The target is a MoaD/ThiS family protein from Kocuria.

Target sequence: MTVHYFAAAKAARGVETEELDISDLGNGSPTTLADVLAHLGSAHTEGRASGKTLTEVFARCTFLVDGTSSRREDAVPSTGRLDIMPPFAGG

Starting nanobody, numbered sequentially: QVKLEESGGGSVQAGGSLRLSCAASGHTYIAPWMGWFRQVPGKEREGVARIYLDDGFTWYADSVRDRFTISQDNAKNTVYLQMNSLKLEDTAIYYCTLRVLVSPTPYKYENVWGQGTQVTVSS

Predicted starting complex, target first:
Amino acid sequence: MTVHYFAAAKAARGVETEELDISDLGNGSPTTLADVLAHLGSAHTEGRASGKTLTEVFARCTFLVDGTSSRREDAVPSTGRLDIMPPFAGG
Amino acid sequence: QVKLEESGGGSVQAGGSLRLSCAASGHTYIAPWMGWFRQVPGKEREGVARIYLDDGFTWYADSVRDRFTISQDNAKNTVYLQMNSLKLEDTAIYYCTLRVLVSPTPYKYENVWGQGTQVTVSS
């Protein structure tokens, strides 16, 4: 799936977009949004020690999976778009 | 190098409670979550509960929701499973697991597993 970072999330991650293979994140079960967010927060820790971590930014974000608001317990598709939208990001 | 040590299993009558513990030790690791799985002989191992270590988000299987509580003590690298209102169907070997990032690019995860602890619920 393609991950799109907005505003504070983009600043914390250091990129605007990335491709992510989620097939291994579910550990044999359907991958959830929680699995994706935990992976992104665990794998991308460099350069964040002086500011907010991705996980700290995620606590206040809205998550859209193919344009639909999703909760952490919801399954996510292997193909598609995840938008990570901090508050006040517009949209 | 990372080891999980489980404790707290045993026998209890239906309606009773048990508390499982799982302590992680060894070298430093990057792990998105710890959790509990259980296995009845002859069946596939099934997920019971997870705790996402950085943000504290918890997940539970429907069969245990509202009866089991997973929690963490970050100072001790330990997670707990409080099991209340136990039922005969909760009888299983319970395994603690830690999902460890072993390669960042491309990412690869492996599970570290505890030895398993028997939980037996009788009427």

All structures and effects on binding described here come from computation, not from experiments.

## Variant 1: F57->Y

The binder's F57, in CDR2, rests against target residues A34 and R72, and F57->Y adds a hydroxyl to its ring. Predicted affinity falls, so the starting design remains the template, the best design so far. Tyrosine touches the same two residues, leaving the drop unexplained.

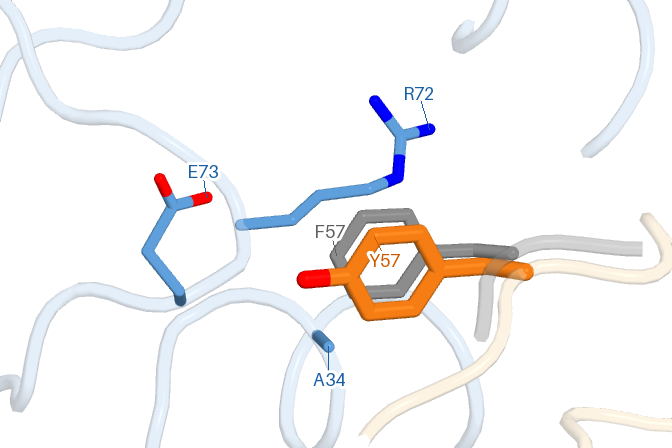
F57->Y beside target A34, R72 and E73, with the old side chain gray, the new one orange and target residues blue. In every panel, a dashed line is a polar contact in that particular model; the description keeps to bonds found in a majority of the models.

## Variant 2: R50->V and Y52->L

Both CDR2 residues engage target D35. R50 forms a salt bridge with it and hydrogen-bonds to the target's G26 backbone, while Y52 hydrogen-bonds to it and lies against target A34 and A38. The variant is expected to be a far weaker binder. It cannot be placed reliably on the target, plausibly because neither hydrophobic replacement can partner D35.

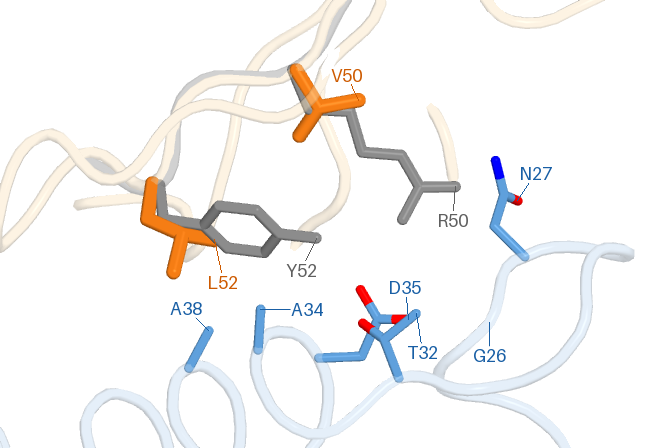
R50->V and Y52->L laid onto the earlier pose, near target G26, A34, D35 and A38.

## Variant 3: Y107->V

In CDR3, Y107 spans target L20, D21, L25 and H39 and hydrogen-bonds to the D21 backbone. Substituting valine is expected to hurt. Only the H39 contact survives, suggesting that this short, branched side chain lacks reach.

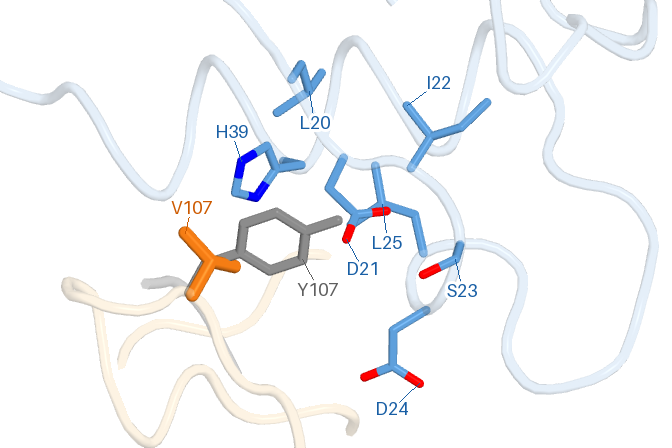
Y107->V with target L20 through L25 and H39.

## Variant 4: Y52->V and D55->N

Y52->V removes the ring beside target A34, D35 and A38. D55->N neutralizes a CDR2 residue that touches target T55 and pairs with target R72. Together they underperform badly in silico, with no dependable binding pose. Losing both a hydrogen bond and a salt bridge may be responsible, though the substitutions cannot be judged separately.

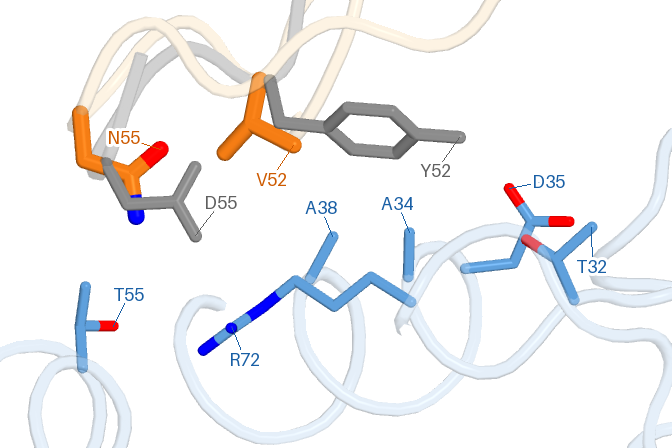
Y52->V and D55->N near target A34, D35, A38, T55 and R72.

## Variant 5: N111->L

N111 in CDR3 only grazes target N27, and leucine is a nonpolar replacement of similar size. Predicted affinity falls sharply, and the modelled complex becomes uncertain. So light a contact hardly explains this, although leucine may sit poorly beside the polar amide of N27.

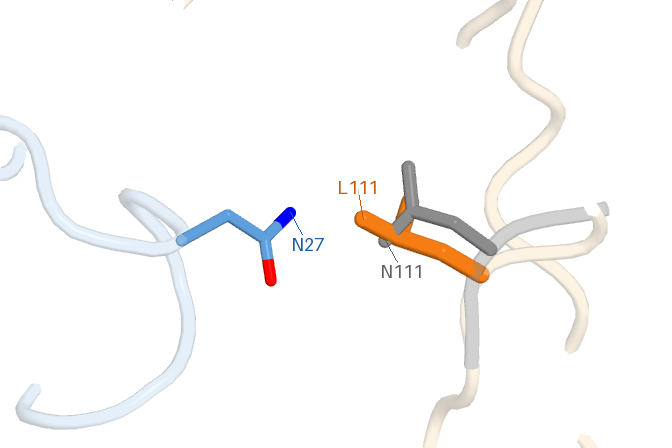
N111->L next to target N27.

## Variant 6: A31->E and Y52->R

A31 in CDR1, which brushes target S42, becomes an acid, while Y52 trades its ring at target A34, D35 and A38 for arginine. This variant is predicted to bind much more weakly. No convincing pose emerges. Arginine could in principle pair with D35, but the missing ring or the added glutamate may outweigh that.

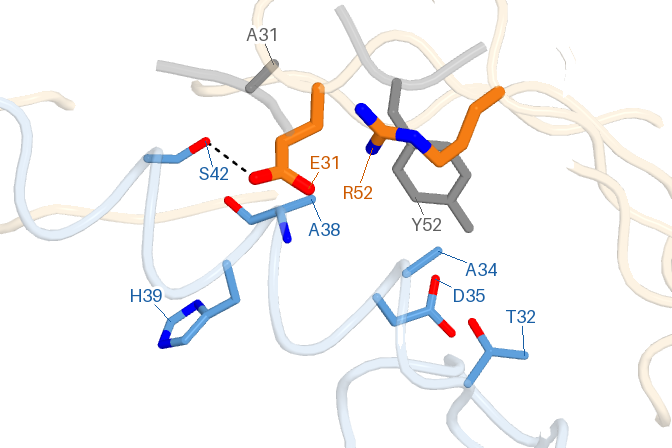
A31->E and Y52->R with target A34, D35, A38 and S42.

## Variant 7: Y52->K and R99->P

Lysine replaces Y52 beside target D35, and proline replaces CDR3's R99, which bonds to target N27 and to both the backbone and side chain of target D24. The pair is expected to hurt severely, and the binder's placement is unresolved. Proline cannot donate hydrogen bonds and may distort the loop, but losing Y52 could matter as much.

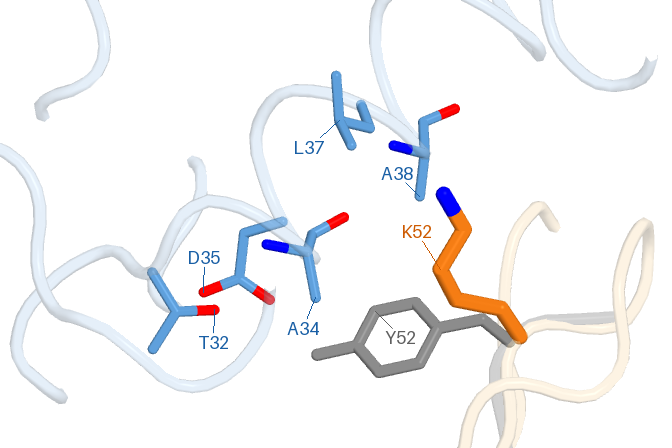
Y52->K laid onto the earlier pose, near target A34, D35 and A38.

## Variant 8: I30->R

I30 in CDR1 sits against target S42, and arginine makes this position long and charged. The variant outperforms the template in silico and takes its place. R30 only skims target S42, A43 and T45, while binder F57 gains contact with target E73. A polar side chain may suit this edge of the interface better than isoleucine.

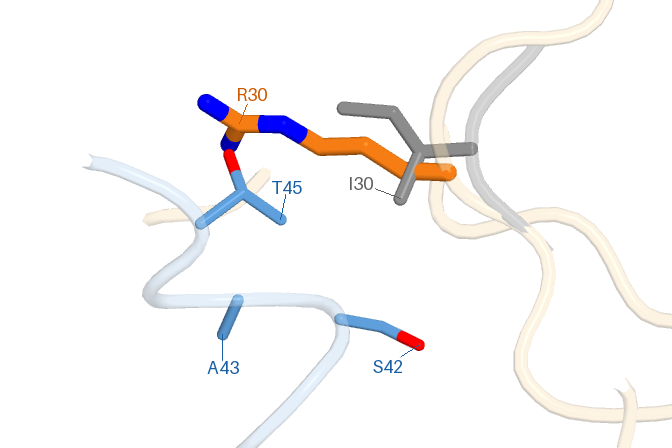
I30->R beside target S42, A43 and T45.

## Variant 9: R99->N

In the new template, R99 hydrogen-bonds to the target's D24 backbone and to N27, which it also lies against. With the shorter, neutral asparagine, predicted affinity falls. N99 keeps both bonds and adds one to target H39, but no longer packs against N27. Binder Y107 also loses its bond to target D21 and its contact with L25. These losses seem to outweigh new contacts made by binder P32 and W33.

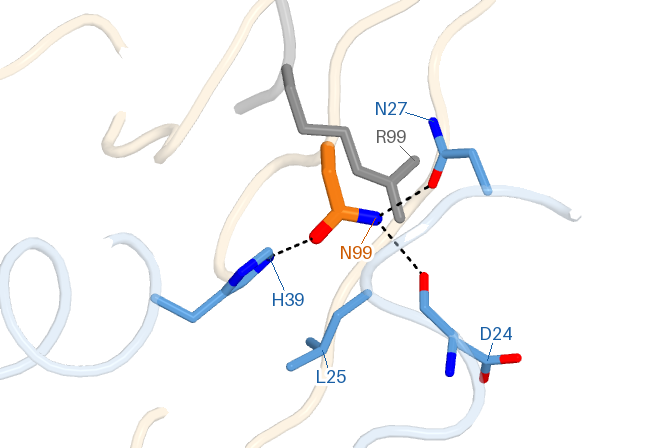
R99->N among target D24, L25, N27 and H39.

## Variant 10: R30->N

Asparagine replaces the binder's R30, which lightly touches target S42, A43 and T45. Predicted affinity is essentially unchanged, and the template keeps arginine. N30 just brushes S42, suggesting that the earlier gain owes more to polarity, or to removing isoleucine, than to positive charge.

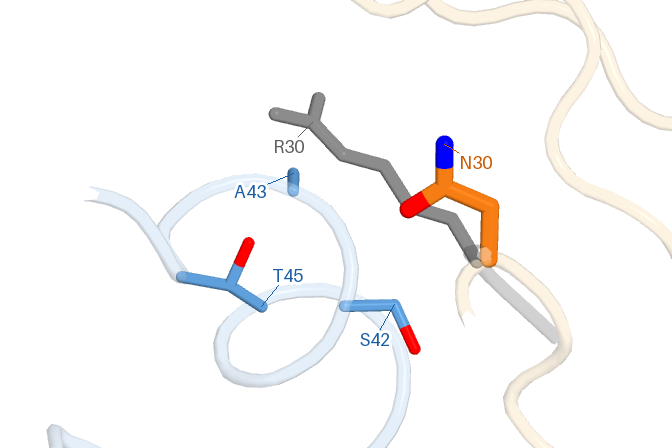
R30->N beside target S42, A43 and T45.

## Variant 11: R99->L and Y109->I

Two CDR3 residues become aliphatic: R99, the partner of target D24 and N27, and Y109, which nestles against target L25 and H39 and hydrogen-bonds to the latter. The result is expected to be a much weaker binder. It has no trustworthy pose, perhaps because neither new side chain can form hydrogen bonds.

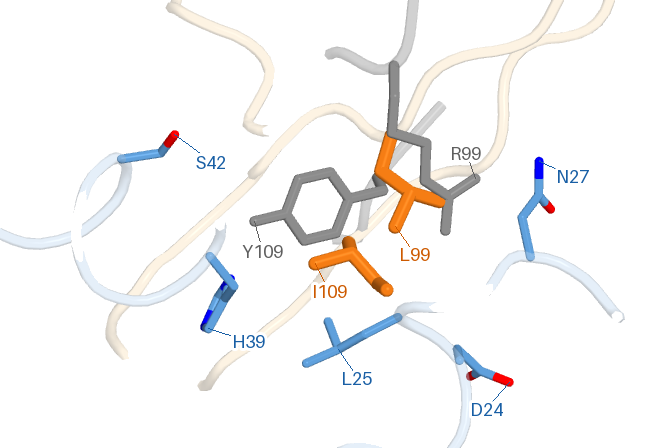
R99->L and Y109->I near target D24, L25, N27 and H39.

## Variant 12: R99->E

This substitution reverses the binder's charge next to target D24 and N27. Predicted affinity plunges, and no clear binding arrangement remains. Repulsion from D24 would explain why glutamate fares worse than neutral asparagine.

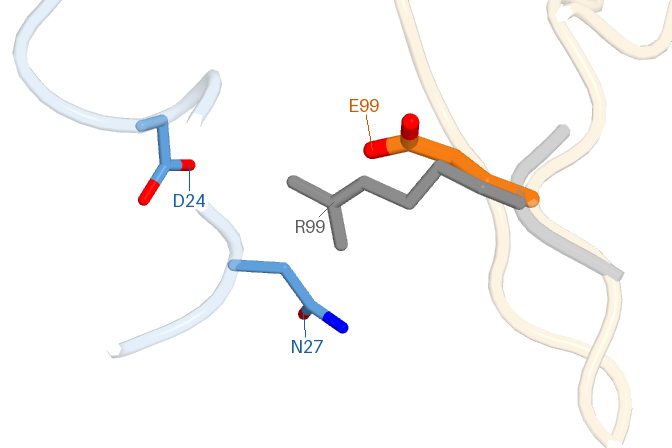
R99->E laid onto the earlier pose, beside target D24 and N27.

## Variant 13: A31->L and R50->S

A31, in faint contact with target S42, grows to leucine, while R50, bonded to target G26 and D35, shrinks to serine. The variant greatly underperforms in silico and cannot be positioned with confidence. Losing the D35 salt bridge is a likely cause, as in variant 2, but neither variant isolates R50.

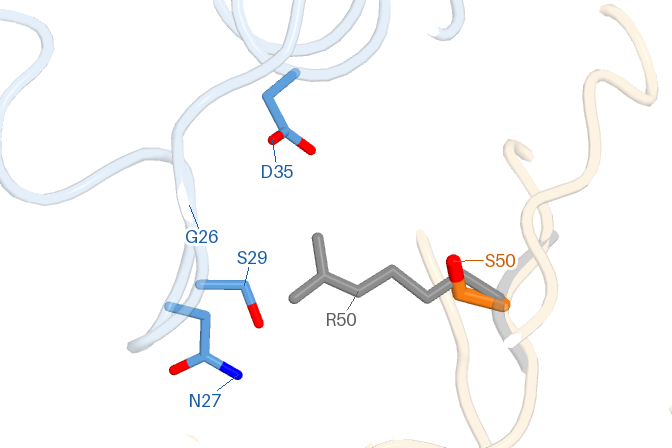
R50->S laid onto the earlier pose, near target G26, N27, S29 and D35.

## Variant 14: W33->S

The large ring of W33 in CDR1 leans on target N27. With serine there, the design is predicted to bind more weakly. S33 makes no lasting contact, and binder D54 and F57 lose touch with target T55 and E73, respectively. Binder N111 gains a hydrogen bond to N27, which apparently cannot replace the ring's bulk.

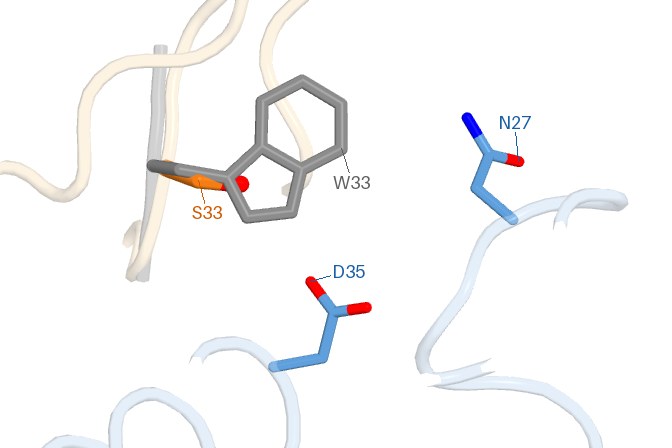
W33->S with target N27 and D35.

## Variant 15: D54->L and Y107->M

D54 in CDR2, touching target T55, becomes leucine. Y107, spread across target L20, D21, L25 and H39, becomes methionine. Predicted affinity rises, and both substitutions enter the template.

L54 meets target G41 and S42, while M107 retains D21 and H39. Binder P32, W33 and framework F37 gain contacts, although binder D55 loses its salt bridge to target R72. Leucine may cover the small helix residues better than aspartate, and methionine has reach that valine lacks, but either substitution could account for the gain.

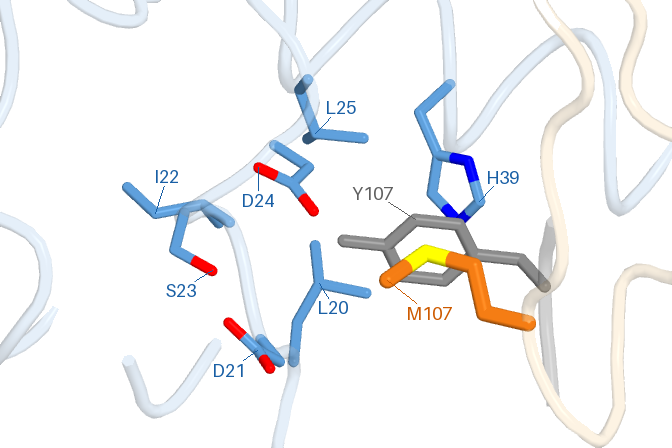
Y107->M with target L20 through L25 and H39.

## Variant 16: M107->Y and Y109->I

M107, against target D21 and H39, reverts to tyrosine, while isoleucine replaces Y109 at target L25 and H39. This combination is expected to hurt considerably. Y107 now touches target H39 and A43 instead of regaining its old footprint, and I109 scarcely reaches H39. Since earlier templates accommodate Y107, losing Y109's ring and hydrogen bond is the likelier cause.

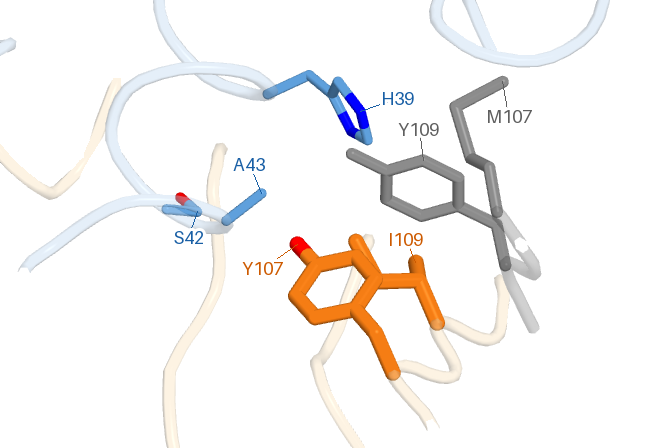
M107->Y and Y109->I near target H39, S42 and A43, with the old binder laid onto the new pose.

## Variant 17: W59->Y and L101->N

W59 in CDR2 covers target T32 and E73, and L101 in CDR3 covers target S42 and A43. With a smaller ring at the first and an amide at the second, the variant is predicted to bind far more weakly. Y59 keeps only E73, and N101 has no stable contact. Lost packing at either site probably outweighs the restored salt bridge between binder D55 and target R72.

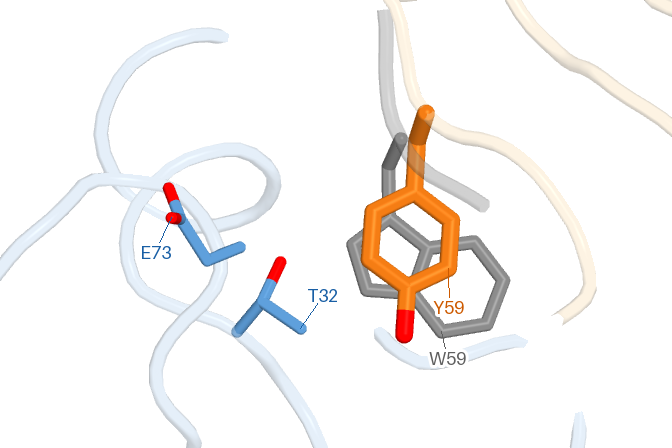
W59->Y beside target T32 and E73.

## Variant 18: D55->M

In this template, binder D55 only grazes target T55 and R72. Swapping it for methionine lowers predicted affinity steeply. M55 reaches target L37 and A38, but binder R30, P32 and W33 each lose an interaction. The new hydrophobic contact may shift the binder at CDR1's expense.

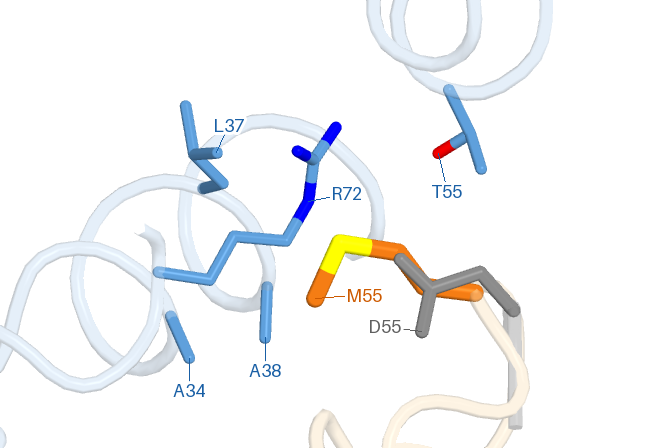
D55->M among target L37, A38, T55 and R72.

## Variant 19: A31->I and N111->S

A31, still brushing target S42, becomes isoleucine. N111, now hydrogen-bonded to target N27, becomes serine. The pair is expected to help, and both are kept. I31 stays in faint contact with S42, and S111 preserves the bond to N27. Binder R99 regains its salt bridge with target D24, while binder P32 loses target H39. A smaller polar residue at 111 may let CDR3 settle better, though a contribution from I31 cannot be excluded.

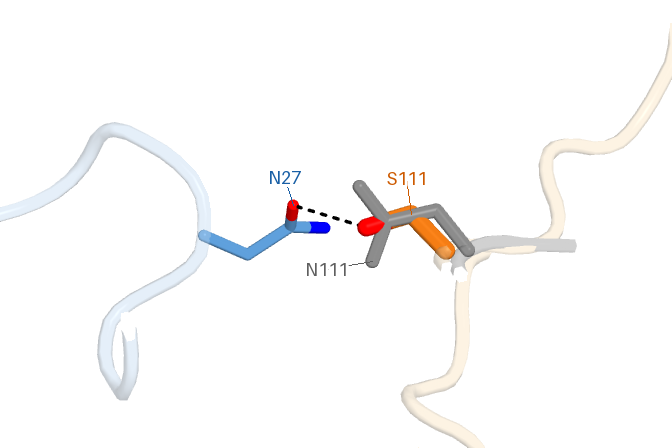
N111->S next to target N27.

## The final design

Variant 19 is the best overall, carrying I30->R, A31->I, D54->L, Y107->M and N111->S. It is predicted to bind far more tightly than the starting nanobody, with a confidently modelled interface.

Final sequence: QVKLEESGGGSVQAGGSLRLSCAASGHTYRIPWMGWFRQVPGKEREGVARIYLLDGFTWYADSVRDRFTISQDNAKNTVYLQMNSLKLEDTAIYYCTLRVLVSPTPMKYESVWGQGTQVTVSS

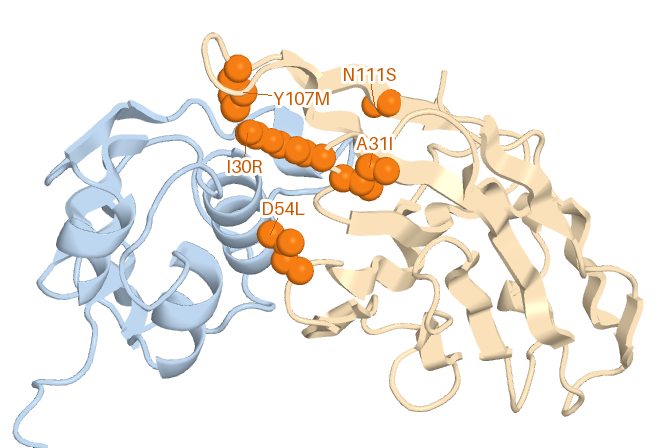
The whole final complex, with the target pale blue, the binder pale orange and side chains that differ from the start as orange spheres.

## What this target wants

The predictions favor a binder that meets two target aspartates with arginines: R50 at D35 and R99 at D24. Binder Y52 and Y109 combine ring packing with hydrogen bonds to target D35 and H39, respectively. Every variant replacing one of these four underperforms, although only R99 is changed alone. Target N27 is another hub, favoring the binder's bulky W33 and a small polar side chain at 111.

Around that core, the models favor aromatic F57 and W59, leucines at binder positions 54 and 101 near the end of the target helix, and a long side chain at 107. Position 30 does well with arginine or asparagine, and in the final complex R30 forms a salt bridge with target E46.

The predictions argue against an acid at binder position 99, leucine at 111, methionine at 55, tyrosine at 57 and short side chains at 33 or 107. They also favor judging the whole interface, since a substitution can gain contacts locally while costing them in another loop.